# Tuning a nanobody against a Holliday junction resolvase

## The starting design

We began with a 126-residue nanobody, modelled against a Holliday junction resolvase from the TACK group of archaea. All the structures and outcomes you will meet here were computed, and none was measured.

Target sequence: MNRQYARGRAYEYKALIKLREEGWLAQRSAASHSPIDIFAGKGAQTVLIQIKSGKARVKEADRQVLREWAQAFNAKAEIWHFQKRKAISVELVFP

Starting nanobody, numbered sequentially along the chain: EVQLVESGGGLVQAGDSLRLSCTASGRTHGLFNKAWFRQAPGKEREFVSVIDTVLGNTDYADSVRGRFSISADSAKNTVYLQMNSLKPEDTAVYYCAVGRGYDPDGVSLPESYSHWGQGTQVTVSS

Here is the predicted structure of the unmutated complex.
């Protein structure tokens, strides 16, 4: 099993737990290579989240895809950055 | 808007323990890095401890490692600082801070935190 892939799956589960603790209805996307890893809703708010693990940088083109999806869903878009033994970083992509 | 309310400060003797609390309210989504800083008279504000409330990872300044313990209760939106074996050098105003932590290597830097409490005084007499 690819360690980075397994670590990314673990981070997605941690993100889901945290969102549900905060009262969001949240679910993982099943599609591989999807720009959206987690869809979450709470009241009138929707947030679309991409999970990134490791040191790889997100390209601006990828951010633009997230913005397009957020606009289509009338939602916010975030990238949650996880690195081994480092604090989480939450990047606001849209609005 | 986000509000942070600290409590638990006070005057204690060297060797005593004290527990600080910080409760967040408002639009707290995404502010998952919760930290304590402190500032003694005449000194710059310094990092004490941080917890990543998604992964549970913690870190501490060397001066408090082994004596202080940070924890969080996500259901109460509260972070705690347990301070044991207090020393006169721990005397300071203690500030709670929360942030998104866009630079994970910078969690000891005040710039990584977007919201701050008003602080609670801890005074340790010898």

Let's see how it sat. From CDR1, Phe32 lay against the target's Lys18, Glu22, Trp80, Ile88 and Val90. CDR2 covered the target's Tyr11, Lys14, Lys18, Phe82 and the loop from Lys86 to Ile88. CDR3 ran along a strand at target Ser89 and Val90, while framework Ser74 hydrogen-bonded to target Lys18.

Each step altered the best design so far, the incumbent, and was compared with it.

## Step 1: p.Asn33Ser/p.Asp105Ser

The p.Asn33Ser/p.Asp105Ser variant was predicted to bind the target far worse. Asn33 in CDR1 had hydrogen-bonded to the backbone of target Ile88, and Asp105 in CDR3 had formed a salt bridge with target Lys86. Serine is shorter and uncharged, so either link may have suffered. No reliable pose emerged, and the incumbent stayed.

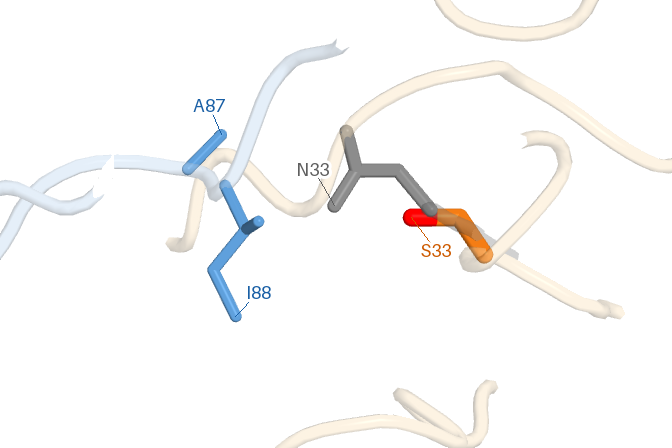
p.Asn33Ser near target Ala87 and Ile88, with the old side chain gray, the new one orange and target residues blue. Only one of the repeated predictions is pictured each time, with dashes for its possible hydrogen bonds; only those that persist from model to model count as bonds in the text.

## Step 2: p.Phe32Tyr/p.Thr53Leu

p.Phe32Tyr/p.Thr53Leu was expected to weaken binding greatly, and was dropped without a trustworthy pose. Tyrosine added a hydroxyl to the ring facing target Trp80, Ile88 and Val90, a largely nonpolar patch. Leucine removed the CDR2 hydroxyl of Thr53, which had hydrogen-bonded to target Lys18. Either could have been responsible.

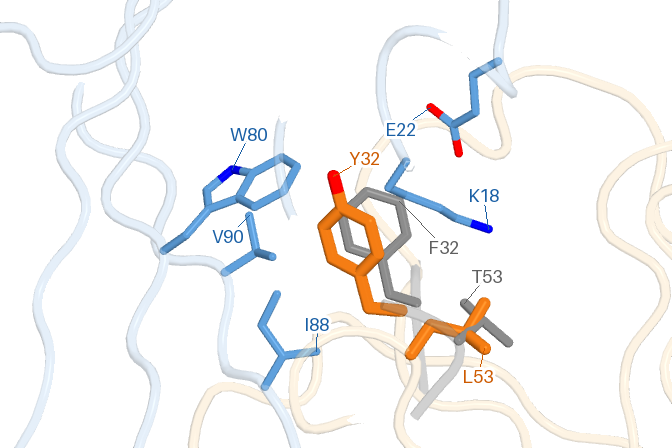
p.Phe32Tyr/p.Thr53Leu laid onto the incumbent's pose, with target Lys18, Glu22, Trp80, Ile88 and Val90.

## Step 3: p.Phe32His/p.Ser112Arg

Modeling suggested that, upon p.Phe32His/p.Ser112Arg, the binder lost much of its affinity. Its placement became uncertain, and the incumbent stood. Ser112 in CDR3 had made no lasting contact, so suspicion fell on histidine, a smaller, more polar ring for that same greasy patch.

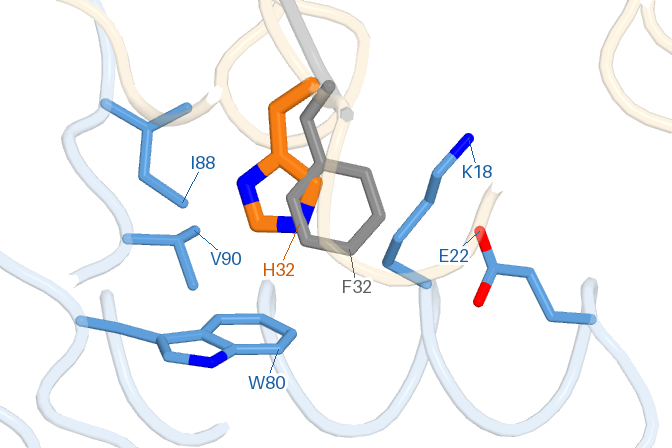
p.Phe32His laid onto the incumbent's pose, with target Lys18, Glu22, Trp80, Ile88 and Val90.

## Step 4: p.Leu55Phe/p.Pro104Asn

Our model suggested that p.Leu55Phe/p.Pro104Asn severely hindered recognition of the target. Leu55 in CDR2 had nestled against target Tyr11, Lys14 and Phe82, and Pro104 in CDR3 against target Lys86. A rigid ring may have fitted poorly, or losing proline may have loosened CDR3. No dependable pose settled the matter, and neither change was kept.

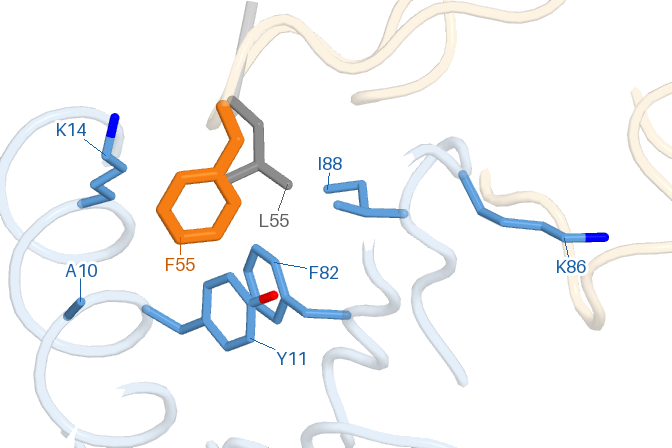
p.Leu55Phe among target Tyr11, Lys14, Phe82, Lys86 and Ile88.

## Step 5: p.Tyr102Ser/p.Ser112Arg

The p.Tyr102Ser/p.Ser112Arg variant was predicted to bind better, and became the incumbent. Like the tyrosine before it, Ser102 in CDR3 hydrogen-bonded to target Ser89 through its backbone, which needed no ring. Arg112 made no lasting contact, so the contacts left the gain unexplained. Notice, though, that accepting arginine here pointed further toward histidine as the trouble in step 3.

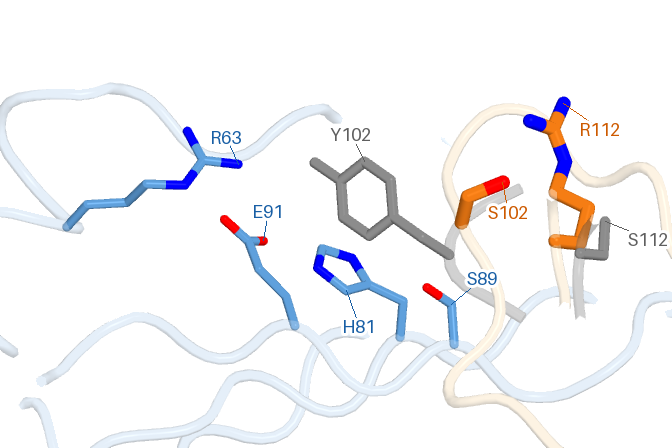
p.Tyr102Ser/p.Ser112Arg, with target Arg63, His81, Ser89 and Glu91.

## Step 6: p.Gly30Phe/p.Asp52Ser

p.Gly30Phe/p.Asp52Ser was expected to weaken binding sharply. Gly30 in CDR1 had only grazed target Val90, while Asp52 in CDR2 had rested on target Ile88 and hydrogen-bonded to its backbone. A ring may have crowded CDR1, or serine may have fallen short of that backbone. The variant had no reliable pose and was set aside.

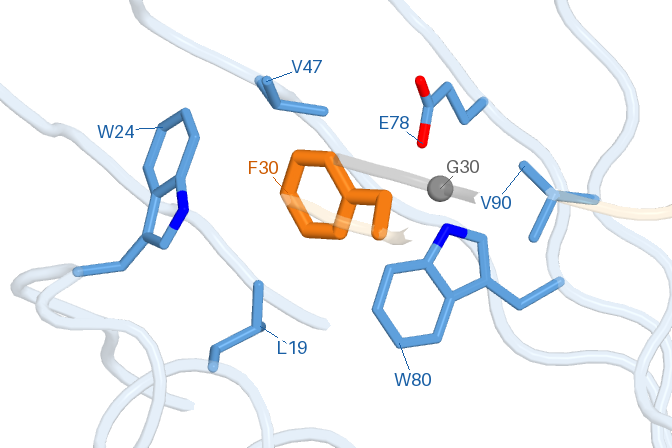
p.Gly30Phe near target Leu19, Trp24, Val47, Glu78, Trp80 and Val90.

## Step 7: p.His29Gly/p.Phe32Val

Modeling suggested that, upon p.His29Gly/p.Phe32Val, affinity fell steeply. His29 in CDR1 had leaned on target Trp24 and hydrogen-bonded to target Glu22 and Glu78. Glycine removed that side chain, and valine offered less surface than Phe32 to the patch around target Trp80. Together they plausibly hollowed out CDR1's grip. The pose became doubtful, and the incumbent remained.

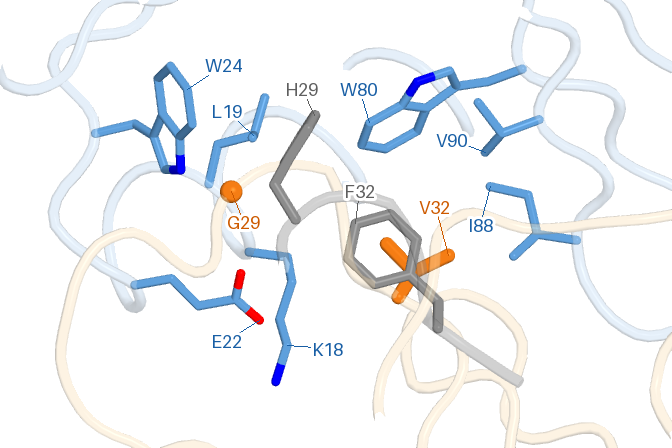
p.His29Gly/p.Phe32Val, with target Lys18, Glu22, Trp24, Trp80, Ile88 and Val90.

## Step 8: p.Phe32Trp/p.Asp52Ser

Our model suggested that p.Phe32Trp/p.Asp52Ser greatly hindered recognition, and it too was discarded without a credible pose. Tryptophan may have been too large for the space between target Lys18, Trp80 and Ile88. But serine again replaced Asp52, a partner of the target's Ile88 backbone, so the ring could not take the blame alone.

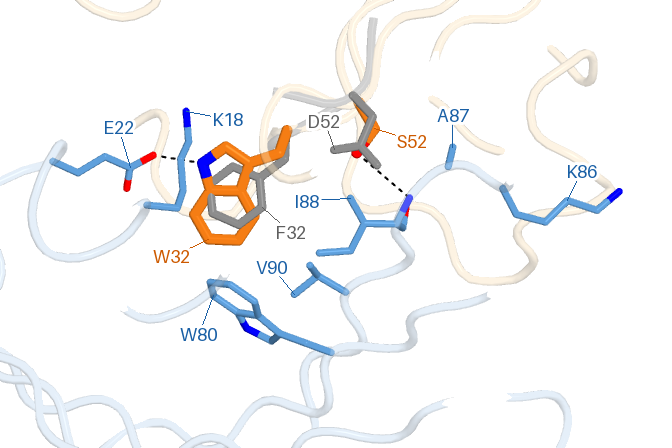
p.Phe32Trp/p.Asp52Ser, with target Lys18, Trp80, Ala87, Ile88 and Val90.

## Step 9: p.Pro104Asp/p.Glu111Ser

The p.Pro104Asp/p.Glu111Ser variant was predicted to bind more tightly, and was carried forward. Neither CDR3 position held a steady contact before or after, Pro104 having lost its hold on target Lys86 by then. Elsewhere, the binder's His29 gained packing against target Glu78, so the benefit may have been indirect. Proline seemed dispensable, casting more suspicion on Phe55 in step 4.

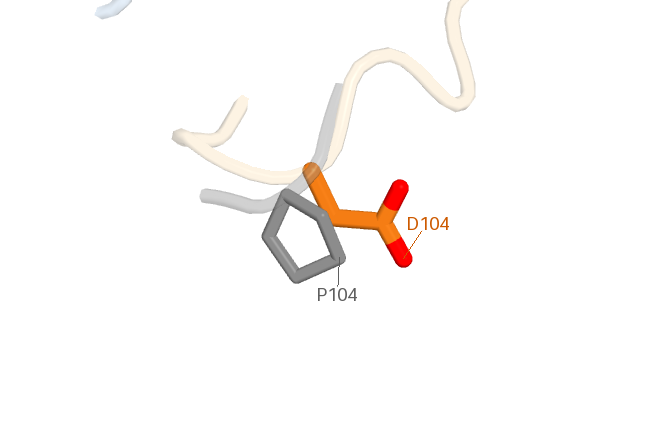
p.Pro104Asp, with no target residue close enough to be drawn.

## Step 10: p.Gly106Lys/p.Val107Leu

p.Gly106Lys/p.Val107Leu was expected to improve binding, and became the incumbent. Lys106, like the glycine, stayed out of steady contact, and Leu107 merely brushed target Ala87, as valine had. Their CDR3 neighbor Asp105, however, gained a hydrogen bond to the backbone of target Ala87. Perhaps the pair had reshaped the loop to present that aspartate better.

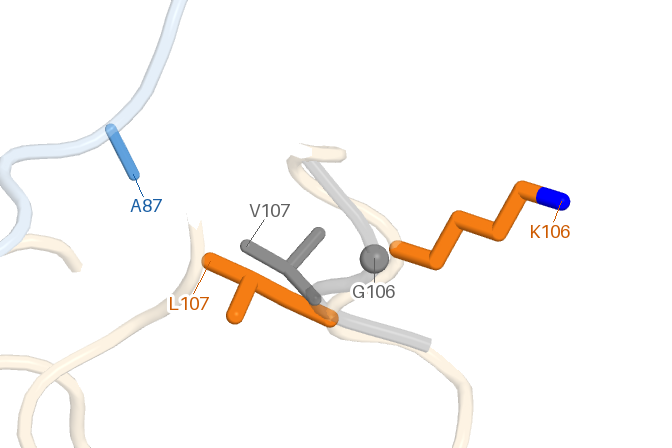
p.Gly106Lys/p.Val107Leu beside target Ala87.

## Step 11: p.Asn33Ile/p.Asp103Gly

Modeling suggested that, upon p.Asn33Ile/p.Asp103Gly, the binder gained affinity, and both changes were kept. Ile33 gave up asparagine's hydrogen bond to the target's Ile88 backbone and only skimmed target Ala87 and Ile88. Gly103 in CDR3, like the aspartate, scarcely met target Lys86 and Ser89. These contacts did not explain the gain, but they suggested that the Asn33 bond was expendable, shifting suspicion in step 1 toward the loss of Asp105.

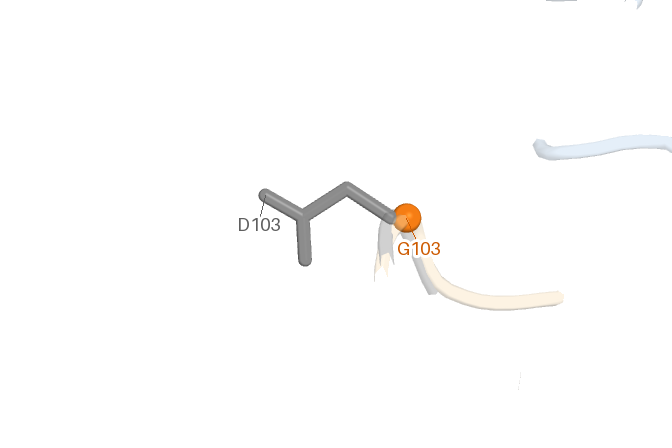
p.Asp103Gly, with no target residue near enough to be shown.

## Step 12: p.Phe32Gln/p.Thr53Ser

Our model suggested that p.Phe32Gln/p.Thr53Ser strongly hindered recognition. Glutamine put a flexible, polar side chain where a ring had covered target Trp80, Ile88 and Val90. Serine kept a hydroxyl that could in principle still reach target Lys18, making glutamine the likelier culprit. No convincing pose was found, and the incumbent held.

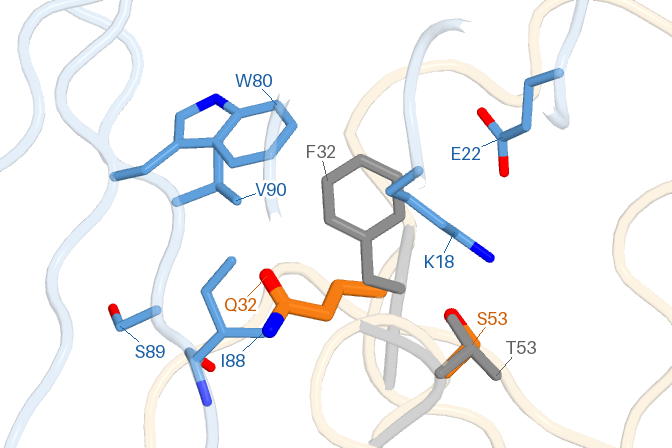
p.Phe32Gln/p.Thr53Ser laid onto the incumbent's pose, with target Lys18, Trp80, Ile88 and Val90.

## Step 13: p.Gly30Tyr/p.Asp52Gln

The p.Gly30Tyr/p.Asp52Gln variant was predicted to bind far worse, and was dropped with its placement unresolved. A ring again replaced the glycine beside target Val90. Glutamine, longer and neutral, replaced an aspartate that had fitted against target Ala87 and Ile88 and bonded to the latter's backbone. Crowding or lost bonding geometry could each have accounted for it.

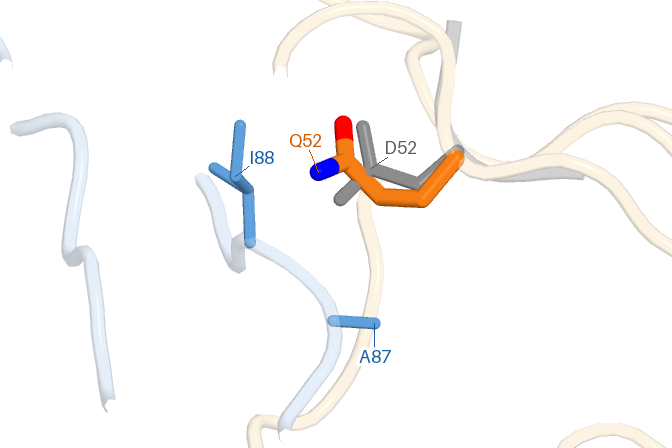
p.Asp52Gln beside target Ala87 and Ile88.

## Step 14: p.Val54Glu/p.Gly103Asp

p.Val54Glu/p.Gly103Asp was expected to weaken binding greatly, and was rejected without a dependable pose. Val54 in CDR2 had sat against target Lys18, Phe82 and Ile88. Asp103 simply restored a peripheral residue that earlier incumbents had carried. The likelier cost was therefore burying glutamate's charge against nonpolar side chains, even with a lysine nearby.

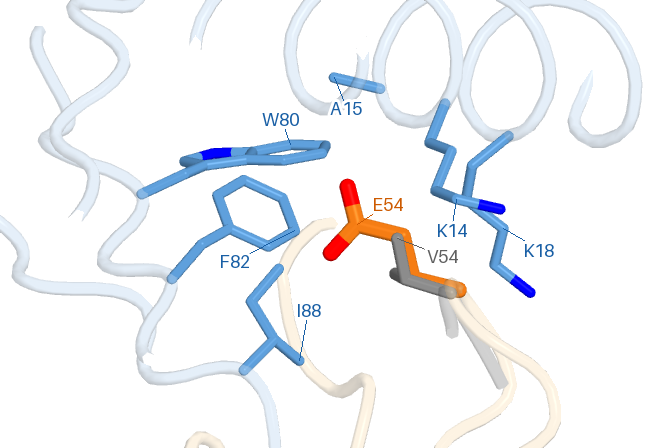
p.Val54Glu laid onto the incumbent's pose, with target Lys14, Lys18, Trp80, Phe82 and Ile88.

## Step 15: p.Ile33Phe/p.Leu55Met

Modeling suggested that, upon p.Ile33Phe/p.Leu55Met, the binder lost a great deal of affinity, so the incumbent stayed. Phe33 pressed more fully on target Ala87 and Ile88. Met55 kept target Lys14 and Phe82 but traded Tyr11 for Ile88. Elsewhere, the binder's Arg27 gained a hydrogen bond to target Gln45, and Val54 reached target Trp80.

Now look at what went. Phe32 left target Ile88, Asp52 stopped packing against target Ala87, and Arg100 lost its backbone pairing with target Val90. The new packing had apparently displaced more valuable contacts.

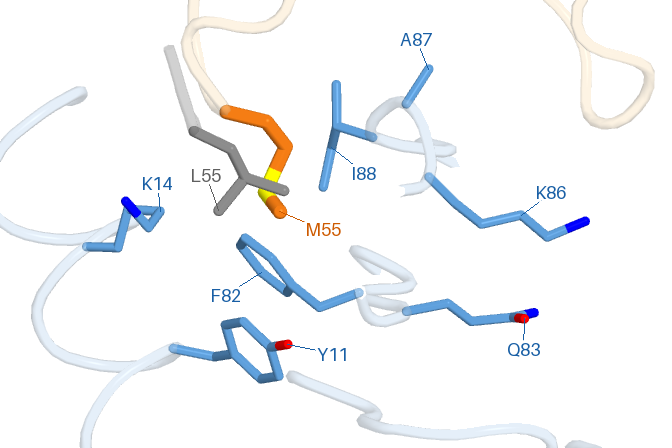
p.Leu55Met among target Tyr11, Lys14, Phe82, Ala87 and Ile88.

## Step 16: p.His29Phe/p.Asp105Glu

Our model suggested that p.His29Phe/p.Asp105Glu badly hindered recognition, and it was not adopted. Phe29 kept packing against target Trp24 and Glu78 and added Leu19, Val47 and Trp80, but lacked histidine's hydrogen bond to Glu78. Glu105 lost aspartate's hold on target Lys86 and the Ala87 backbone.

Arg100 gained a salt bridge with target Glu78, and Gly101 a backbone hydrogen bond to target Ser89, while Leu55 left target Tyr11 and Ser74 left target Glu21. Broader packing seemingly could not repay the lost contacts.

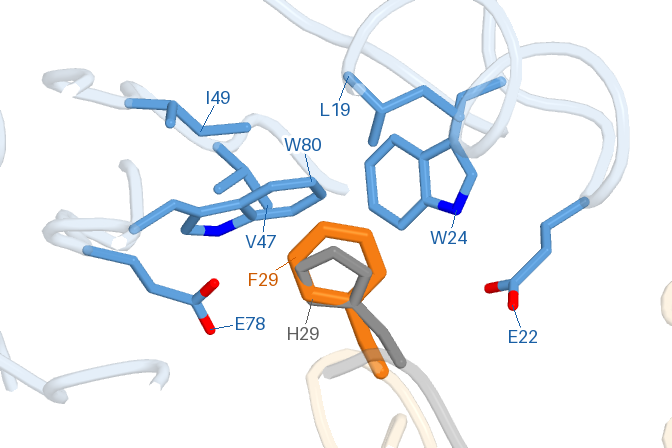
p.His29Phe among target Leu19, Trp24, Val47, Glu78 and Trp80.

## What this target wants from a binder

The best design came from step 11, with a confidently modelled interface and predicted binding far better than at the start. It carried p.Asn33Ile/p.Tyr102Ser/p.Asp103Gly/p.Pro104Asp/p.Gly106Lys/p.Val107Leu/p.Glu111Ser/p.Ser112Arg.

Final sequence: EVQLVESGGGLVQAGDSLRLSCTASGRTHGLFIKAWFRQAPGKEREFVSVIDTVLGNTDYADSVRGRFSISADSAKNTVYLQMNSLKPEDTAVYYCAVGRGSGDDKLSLPSRYSHWGQGTQVTVSS

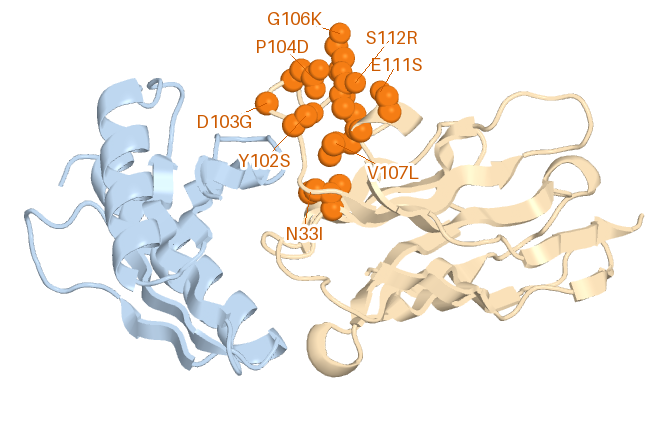
The final complex, target pale blue and binder pale orange, with side chains that differ from the start as orange spheres.

So what should you take away? Bearing in mind that changes always came in pairs, the predictions favored a nonpolar center: Phe32 against target Trp80, Ile88 and Val90, with aliphatic Val54 and Leu55 around target Phe82. Around it they favored well-placed polar groups: His29 for target Glu78, the hydroxyls of Thr53 and Ser74 for target Lys18, and short aspartates at 52 and 105 for the backbone of target Ile88 and Ala87. The backbone of Arg100 paired with target Val90.

They disfavored variants that replaced Phe32 or either aspartate, put a charge at binder position 54, or put rings at 30, 33 or 55. The predicted gains came from positions with little direct contact, mostly in CDR3, while that central set of side chains stayed in place.